A nanobody on a helical protein surface, followed mutation by mutation

The target is a DUF1922 domain-containing protein from Methanomicrobiaceae, a family of methane-producing archaea, and the stretch used here may be only one domain of it: MYRVIRCPGCQTFTYVDPYQHWKLCHICGEVIDASRAPVYLEVLNHRDADDLICRLESFLNDVGREDLDEDEKSKLRSEYTRWVRSRMT
The binder is a nanobody, a single antibody domain that meets its target mainly through three loops, CDR1, CDR2 and CDR3, and it starts as: QVQLVETGGGLVQPGGSLKLSCAASGSDISLMTLGWYRQAPGKQRELVATMLLGITINSEDSVKGRFTISRDNAKNTVYLQMNSLKPEDTAVYYCNAKDSAYGRLDYWGQGTQVTVSS

The predicted pose of the binder on its target:
């Protein structure tokens, strides 16, 4: 599973593949410890990661918010899983 | 090319309820950011409610606890349930769908009039 995360330095959304231990933030240059980064959302592939990051950034910008709360994140994870399962049927 | 068609507007008494529907055709809206906006005469268009992957956000000041956005993916349709309507809610209501990371596409319906008066 690919893991969507936020950079602890600048809070930009990014992702790591299942094998990455470290990621250099493309915005602020912080070296992110992928093994300790809180997981925002697990996704099947890098296409889903790119797509959902863009949609999340656009959504948060449109509503004037910097982040989702924990209940909203939990809902996001559940809805992504449901959406994936609907494609497999 | 997505087309959005709003229905369910009309005249209603204060305290009443309406449910607006926005039927989408041309593409599946499941991953789109869906929204309802309204514009009263002489005012700027304002966000009423929006959703992405089941996450819903309402304007707290103007629609606090009275309006609920929802969707039915099987019908490719988004809804706005409006309860406890007030004269201040009188406006044209617009459905919006935003698609894609790659050249953000905004789709708008033509709007449906909601009028709340005695």
């Amino acid at each position: 599973m690919y893991r969507v995360i936020r950079c602890p330095g600048c809070q930009t959304f990014t992702y790591v593949d299942p094998y990455q231990h470290w990621k250099l933030c493309h915005i602020c240059g912080e070296v992110i410890d992928a093994s300790r980064a809180p997981v925002y959302l697990e996704v099947l592939n890098h296409r889903d990661a790119d797509d959902l990051i863009c949609r999340l950034e656009s959504f948060l910008n449109d509503v004037g918010r910097e982040d989702l709360d924990e209940d909203e994140k939990s809902k996001l994870r559940s809805e992504y899983t449901r959406w994936v399962r609907s494609r497999m049927t | 090319q997505v087309q959005l068609v709003e229905t369910g507007g009309g005249l209603v008494q204060p305290g009443g309820s309406l449910k607006l529907s926005c039927a989408a055709s041309g593409s599946d809206i499941s991953l789109m950011t869906l929204g309802w906006y309204r514009q009263a005469p002489g005012k700027q268009r304002e966000l009423v409610a929006t959703m992405l992957l089941g996450i819903t956000i309402n304007s707290e000041d103007s629609v606090k606890g009275r309006f609920t956005i929802s969707r039915d993916n099987a019908k490719n349709t988004v809804y706005l349930q409006m309860n406890s309507l007030k004269p201040e809610d009188t406006a044209v209501y617009y459905c919006n769908a935003k698609d894609s990371a790659y050249g953000r596409l905004d789709y708008w319906g033509q709007g449906t009039q909601v009028t709340v008066s005695s």

Every structure and every outcome below is computed by a prediction model; none has been measured in the laboratory. Residues are numbered sequentially along each chain, not by an antibody numbering scheme.

The site lies mostly on helices of the target. Its center is nonpolar, with Leu56, Phe59, Val63 and Leu76, joined by Leu68 from a loop. Charged residues surround this patch: Arg55, Asp62, Glu72 and Glu79. Trp83 sits toward one side.

In the starting design, CDR2 covers the nonpolar center. The binder's Leu52 lies against Arg55, Leu56 and Phe59, its Leu53 against Leu76, and its Ile55 against Phe59, Leu68, Glu72 and Leu76. Thr50 and Ile57 also touch Phe59, and Ile57 reaches Val63 and Arg65. From CDR1, Leu31 packs against Arg55 and Trp83 while its backbone hydrogen-bonds to Arg55, and Thr33 meets Phe59. CDR3 supplies charge: Asp99 forms a salt bridge with Arg55, Lys98 and Arg104 each form one with Asp62, and Arg104 also hydrogen-bonds to Ser58.

Trial 1 carries three mutations in the starting design: leucine 52 to tyrosine in CDR2, and aspartate 99 to alanine and serine 100 to tyrosine in CDR3. The combination is strongly disfavored by the calculation, so the starting design remains the best design so far. Leu52 had covered the target's Arg55, Leu56 and Phe59, and Asp99 had paired with Arg55; Ser100 made only slight contact. The model finds no trustworthy placement for the mutant. One likely factor is that alanine has no charge with which to answer Arg55, though the three changes cannot be separated.

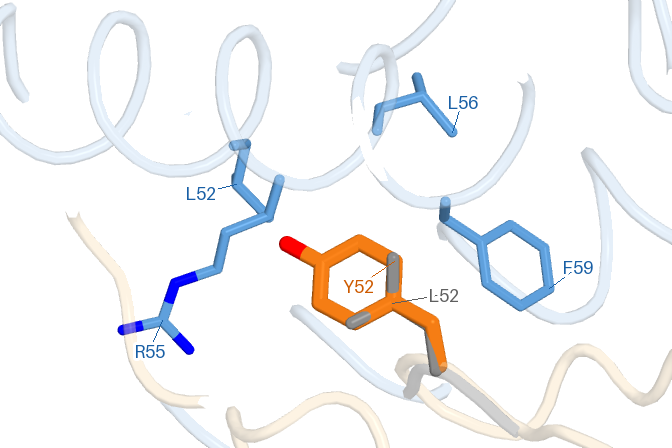
Leucine 52 to tyrosine, with the old side chain in gray, the new one in orange and the target's Leu52, Arg55, Leu56 and Phe59 in blue. Throughout, dashed lines are the polar contacts of just the one model drawn; some don't hold up in repeat predictions, and the text doesn't count them.

Trial 2 makes two mutations: leucine 31 to glycine in CDR1 and serine 100 to proline in CDR3. The pair outperforms the starting design in silico and becomes the best design so far. Gly31 keeps the backbone hydrogen bond to Arg55 but gives up Leu31's packing on Arg55 and Trp83. Pro100 now packs on Arg55 and Ser58. Nearby, the binder's Ser30 gains a hydrogen bond to Trp83 and Leu53 comes to rest on the same tryptophan. These new contacts may repay the lost leucine, but the trial does not show which mutation helps.

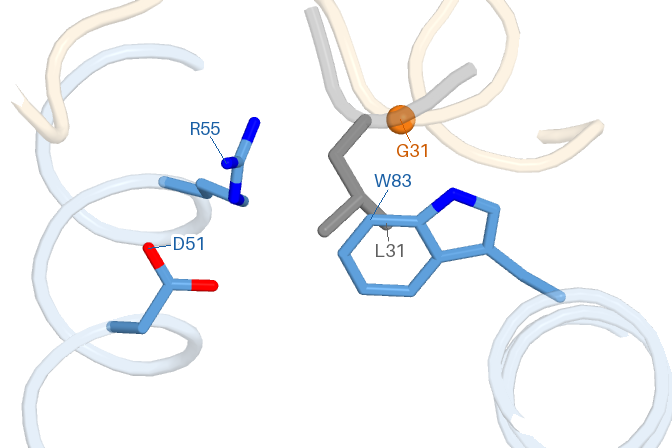
Leucine 31 to glycine, shown with the target's Asp51, Arg55 and Trp83.

Trial 3 combines threonine 33 to tyrosine in CDR1 with proline 100 to leucine in CDR3. Computed binding goes down by a wide margin, and the design from trial 2 is kept. Thr33 had only grazed Phe59, whereas Pro100 had packed on Arg55 and Ser58. The mutant's position on the target cannot be predicted with any assurance, so its new contacts are unknown. Tyrosine is much larger than threonine and may not fit where the old side chain sat, but leucine 100 could equally be at fault.

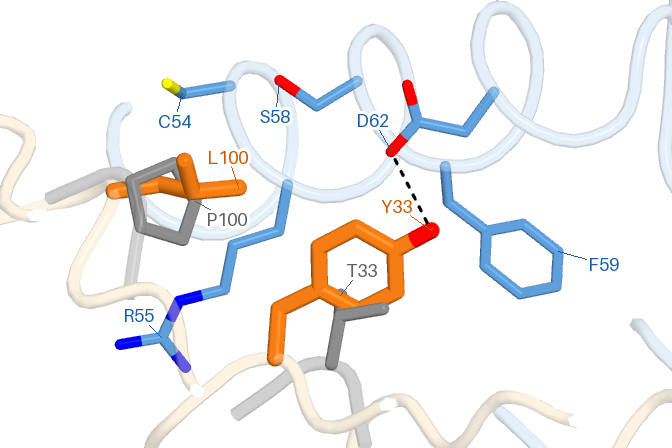
Proline 100 to leucine and threonine 33 to tyrosine, shown with the target's Cys54, Arg55, Ser58, Phe59 and Asp62.

Trial 4 is a single mutation, glycine 54 to glutamine in CDR2. It underperforms badly in silico, and the best design so far does not change. Gly54 had lightly touched Lys75 and Glu79. Gln54 makes a fuller contact with Glu79, yet other contacts disappear: Ser30's hydrogen bond to Trp83, Leu52's packing on Leu56 and Leu53's packing on Leu76. The added bulk probably shifts the loops around it, so a local gain comes with losses elsewhere.

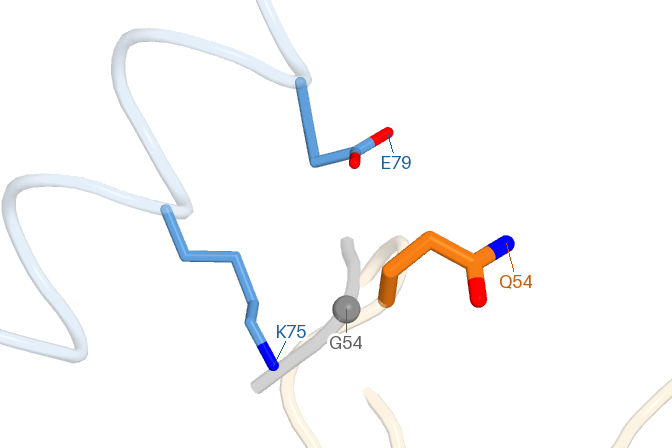
Glycine 54 to glutamine, shown with the target's Lys75 and Glu79.

Trial 5 pairs serine 30 to glutamine in CDR1 with arginine 104 to serine in CDR3. The result is heavily disfavored by the calculation, and the design from trial 2 still leads. Ser30 had hydrogen-bonded to Trp83; Gln30 finds no lasting partner on the target. Position 104 has no stable target contact before or after the change. The loss of one hydrogen bond seems a thin explanation for so large a drop, and the contacts offer no better one.

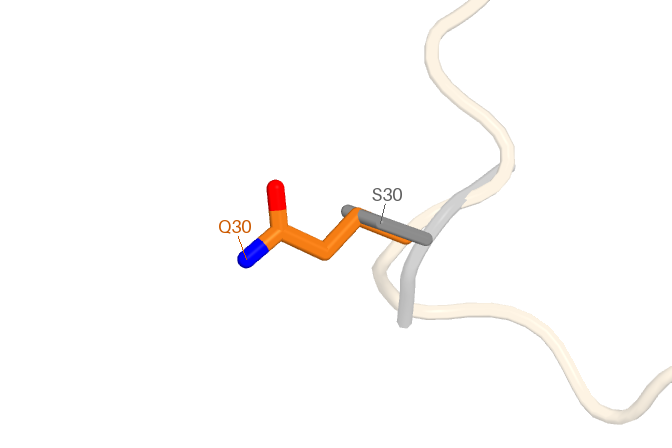
Serine 30 to glutamine, with the old binder laid onto the new pose; no target residue is close enough to be drawn.

Trial 6 changes one residue, leucine 52 to lysine in CDR2. Computed binding falls steeply, so the mutation is not carried forward. In the best design so far, Leu52 lies against the target's Arg55, Leu56 and Phe59. With lysine, the model cannot settle on a reliable pose. A charged side chain is probably a poor match for the nonpolar Leu56 and Phe59.

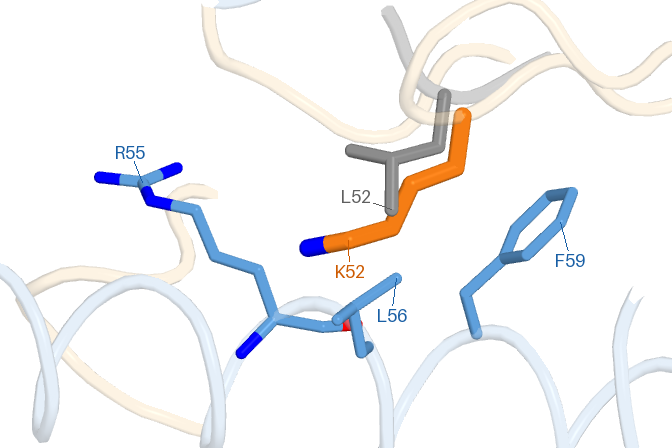
Leucine 52 to lysine, with the variant laid onto the earlier design's pose, beside the target's Arg55, Leu56 and Phe59.

Trial 7 makes three mutations: aspartate 28 to methionine in CDR1, and lysine 98 to methionine and aspartate 99 to tyrosine in CDR3. Together they underperform by a large margin in silico, and the best design so far stands. Asp28 had no stable target contact, but Lys98 had paired with Asp62 and Asp99 with Arg55. Neither methionine nor tyrosine carries a charge to rebuild those salt bridges, which probably contributes to the fall. The mutant's pose is too uncertain to show what replaces them.

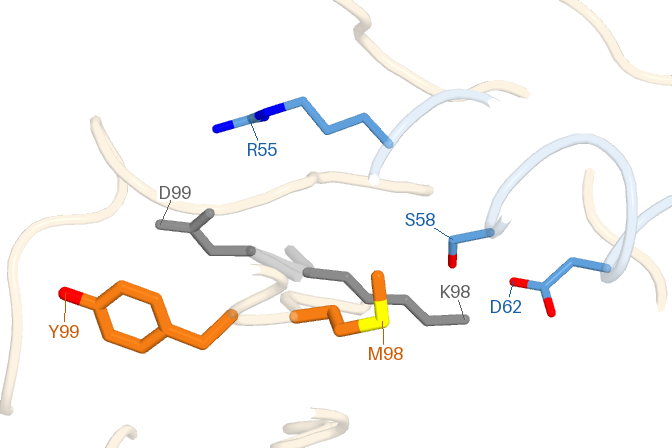
Lysine 98 to methionine and aspartate 99 to tyrosine, shown with the target's Arg55, Ser58 and Asp62.

Trial 8 returns to CDR2 with leucine 52 to aspartate. The calculation disfavors it strongly, and the design from trial 2 remains in front. Aspartate could in principle pair with the target's Arg55, but no dependable pose emerges. Since lysine and aspartate carry opposite charges and both fail here, the likelier problem is the loss of a nonpolar side chain facing Leu56 and Phe59.

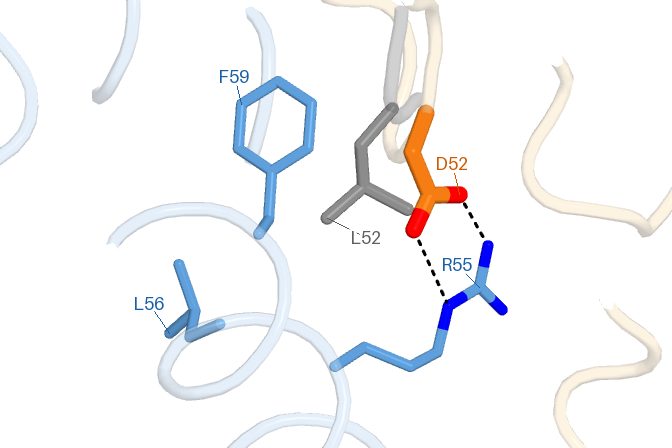
Leucine 52 to aspartate, shown with the target's Arg55, Leu56 and Phe59.

Trial 9 trims two side chains in CDR1: serine 30 to glycine and threonine 33 to serine. Computed binding drops far below that of the best design so far, which is retained. Gly30 has no side chain to hydrogen-bond with Trp83, and Ser33 is slightly smaller than the threonine that had brushed Phe59. These look like modest losses for such a large effect, and with the predicted pose unreliable, the cause stays open.

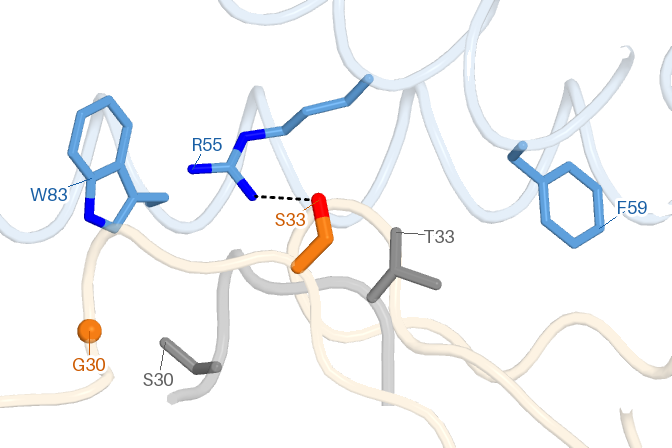
Threonine 33 to serine and serine 30 to glycine, shown with the target's Arg55, Phe59 and Trp83.

Trial 10 makes three mutations: leucine 52 to phenylalanine and leucine 53 to methionine in CDR2, and proline 100 to serine in CDR3. The set is favored by the calculation and becomes the best design so far. Phe52 keeps the contacts of Leu52 with Arg55, Leu56 and Phe59. Met53 still packs on Leu76 and Trp83 and adds Tyr80. Ser100 trades proline's packing for a hydrogen bond to Ser58. Asp62 changes partner, losing its salt bridge with Lys98 and gaining one with Arg104. The gain may come from larger or longer nonpolar side chains in CDR2, but the trial credits no single mutation.

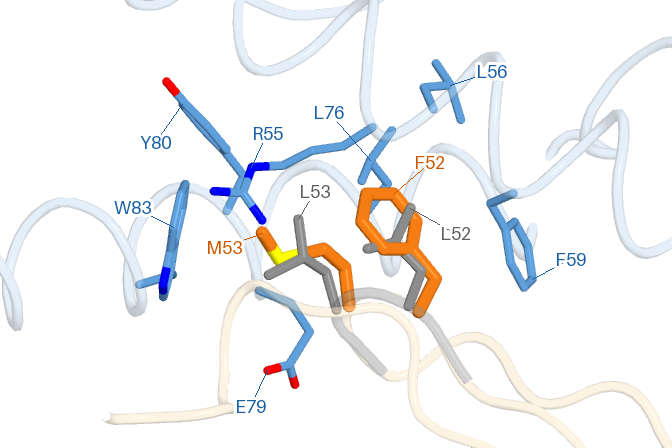
Leucine 53 to methionine and leucine 52 to phenylalanine, shown with the target's Arg55, Leu56, Phe59, Leu76, Glu79, Tyr80 and Trp83.

Trial 11 joins glycine 31 to isoleucine in CDR1 with glycine 54 to histidine in CDR2. The pair greatly underperforms in silico, leaving the design from trial 10 in place. Ile31 keeps the backbone hydrogen bond to Arg55 and adds packing on Arg55 and Trp83, while His54 packs on and hydrogen-bonds to Glu79. Even so, Ser30 loses its hydrogen bond to Trp83, and Met53 lets go of Leu76 and Tyr80. The bulk at position 54 may be what disturbs CDR2, although the pairing leaves this unproven.

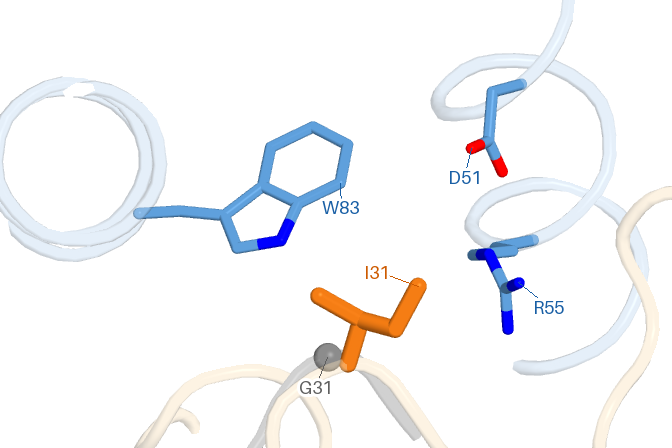
Glycine 31 to isoleucine, shown with the target's Asp51, Arg55 and Trp83.

Trial 12 is isoleucine 55 to serine in CDR2. This one mutation sends computed binding sharply down, and it is not kept. Ile55 had packed on Phe59, Leu68, Glu72 and Leu76, deep in the nonpolar part of the site. Serine is small and polar, so it probably cannot replace that contact, and the model no longer places the binder with confidence.

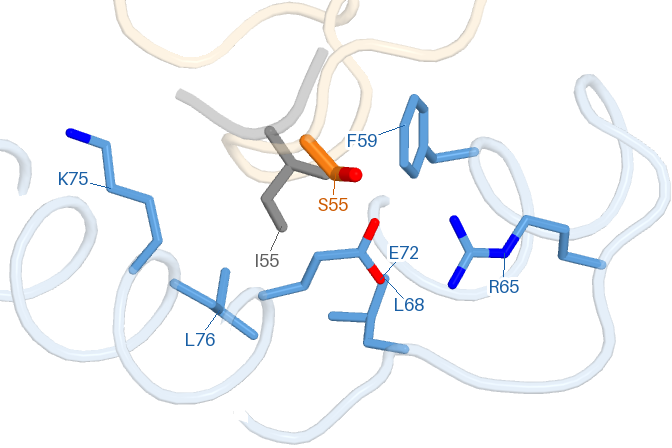
Isoleucine 55 to serine, with the variant laid onto the earlier design's pose, beside the target's Phe59, Arg65, Leu68, Glu72, Lys75 and Leu76.

Trial 13 tests glycine 31 to leucine in CDR1, by itself. It outperforms the design from trial 10 in silico and is carried forward as the best design so far. Leu31 keeps the backbone hydrogen bond to Arg55 and packs on Arg55, Trp83 and the target's Leu52, which Met53 now touches as well. Some contacts are given up: Ser30's hydrogen bond to Trp83, Met53's packing on Trp83 and Ser100's hydrogen bond to Ser58. The nonpolar contact made by leucine seems to outweigh them.

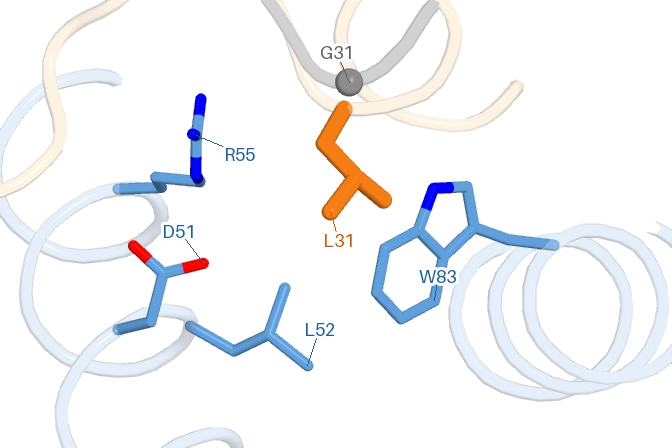
Glycine 31 to leucine, shown with the target's Asp51, Leu52, Arg55 and Trp83.

Trial 14 combines aspartate 28 to glutamate in CDR1 with aspartate 99 to tyrosine in CDR3. It is disfavored by a wide margin in the calculation, and the design from trial 13 holds its place. Asp28 had only skimmed Trp83, but Asp99 had held Arg55 in a salt bridge, and Tyr99 makes no stable contact. Leu31 also loses Arg55, and Thr33 loses Phe59. Lys98 regains its salt bridge with Asp62 and Thr50 packs on Phe59, without rescuing the predicted outcome. The missing negative charge opposite Arg55 is a plausible reason.

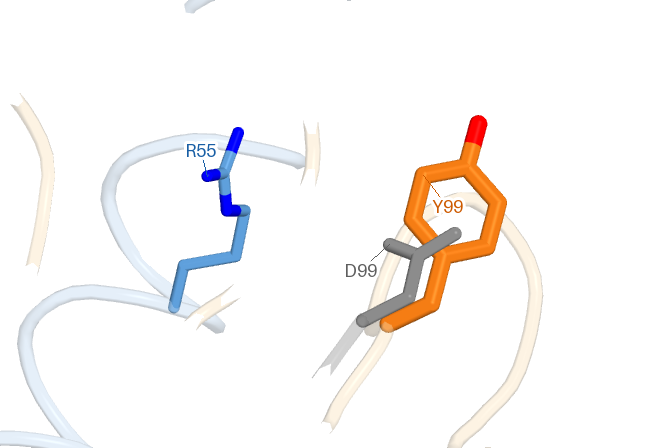
Aspartate 99 to tyrosine, shown with the target's Arg55.

Trial 15 makes three mutations: glycine 54 to tryptophan and isoleucine 57 to tyrosine in CDR2, and aspartate 99 to glutamate in CDR3. Computed binding is much lower, so the best design so far is unchanged. Trp54 packs on Glu79, Tyr80 and Trp83, and Tyr57 keeps the contact with Val63. Ser30 and Thr50 gain packing on Trp83 and Phe59, respectively. Against this, Glu99 hardly meets Arg55, Leu31 loses Arg55, Thr33 loses Phe59, and Met53 loses the target's Leu52. Glutamate has aspartate's charge but a longer side chain, and that difference may be enough to cost the salt bridge.

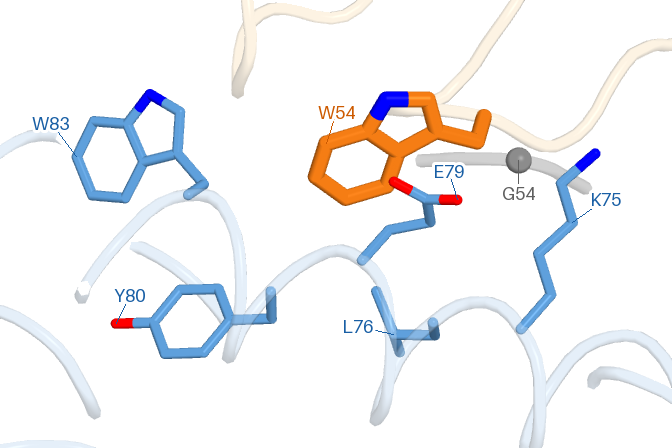
Glycine 54 to tryptophan, shown with the target's Lys75, Leu76, Glu79, Tyr80 and Trp83.

Trial 16 changes two CDR2 residues, glycine 54 to serine and isoleucine 55 to leucine. The pair falls far behind in silico, and the design from trial 13 stays. Gly54 had made light contact with Lys75 and Glu79; Ile55 had packed on Phe59, Leu68 and Glu72. Leucine is as nonpolar as isoleucine, so polarity cannot account for a problem at position 55. Its different shape or the new serine might, but without a credible pose the contacts do not decide.

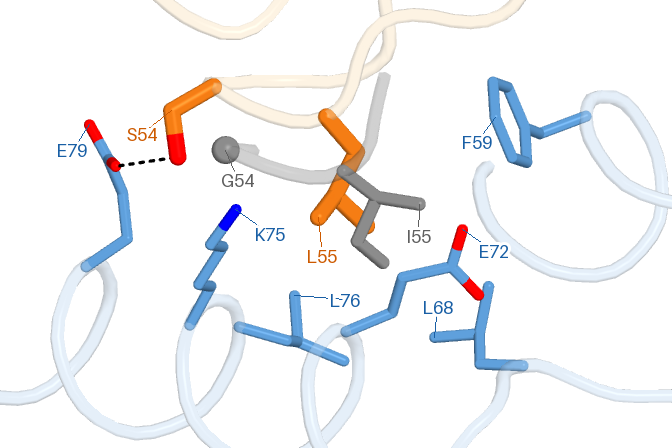
Isoleucine 55 to leucine and glycine 54 to serine, shown with the target's Phe59, Leu68, Glu72, Lys75, Leu76 and Glu79.

Trial 17 places a different residue at the same position: isoleucine 55 to histidine, alone. The calculation disfavors it strongly, and it is set aside. Ile55 had packed on Phe59, Leu68 and Glu72. Histidine brings a polar ring to a mostly nonpolar spot, which is probably a poor exchange, and the model offers no pose firm enough to show where the ring goes.

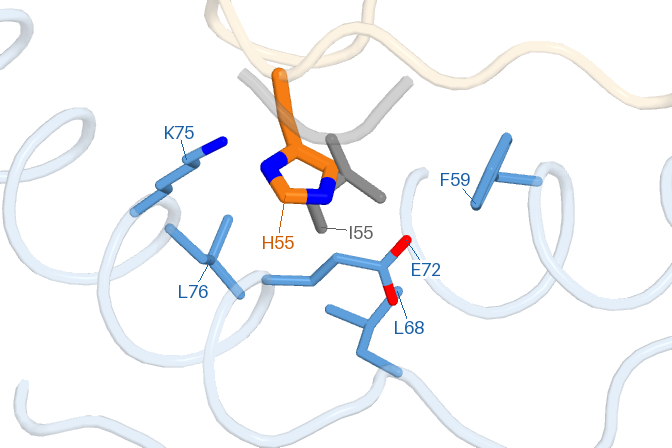
Isoleucine 55 to histidine, shown with the target's Phe59, Leu68, Glu72, Lys75 and Leu76.

The overall best is therefore the design from trial 13, predicted to be far better than the starting design: QVQLVETGGGLVQPGGSLKLSCAASGSDISLMTLGWYRQAPGKQRELVATMFMGITINSEDSVKGRFTISRDNAKNTVYLQMNSLKPEDTAVYYCNAKDSAYGRLDYWGQGTQVTVSS

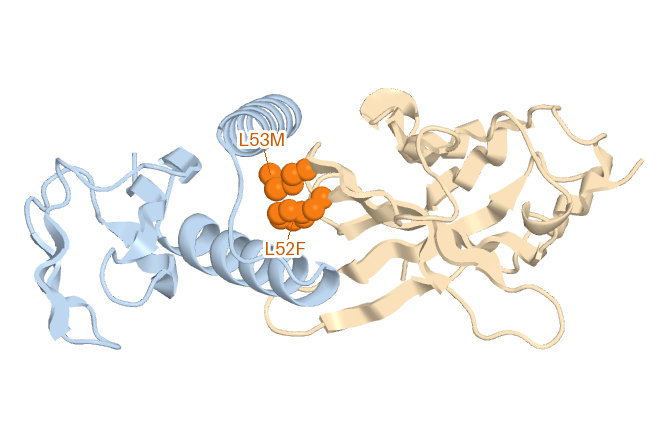
The whole final complex, with the target in pale blue, the binder in pale orange and the side chains that differ from the start as orange spheres.

Positions 31 and 100 have returned to their original leucine and serine, so the final design differs from the start only by Phe52 and Met53. As a pair, these two account for the large predicted gain; their separate shares are unknown.

What does this target want from a binder? The predictions favor a nonpolar CDR2 set against the helices. Position 52 needs a nonpolar side chain facing Arg55, Leu56 and Phe59: phenylalanine is in the best design, leucine serves in earlier ones, and lysine and aspartate each fail alone. Tyrosine also fails there, but only in company with other changes. Methionine at 53 suits the area around Leu76, Glu79, Tyr80 and the target's Leu52. Position 55 favors isoleucine; serine and histidine fail alone, and leucine fails alongside Ser54.

Position 31 favors leucine, which beats glycine in a direct comparison within the later design. Isoleucine was tried only with His54, so it remains unsettled. Position 99 favors aspartate, paired with Arg55. Alanine, tyrosine and glutamate all accompany large predicted losses, though always with other mutations. Position 54 favors glycine: glutamine fails alone, and histidine, tryptophan and serine fail in combinations, even where new contacts form.

Other positions teach less. Changes to Ser30 and Thr33 appear only in poor combinations, yet Ser30's hydrogen bond to Trp83 is absent from the best design, so that bond is not essential to the prediction. The salt bridges to Asp62 also move between Lys98 and Arg104, and neither appears in the final interface, where the framework's Arg71 pairs with Glu79 instead. The predictions therefore advise keeping CDR2 nonpolar where it meets the helices, keeping aspartate opposite Arg55, and avoiding both charge at position 52 and added bulk at position 54. They also warn that a new contact is not in itself an improvement: several variants gain one and still fare far worse.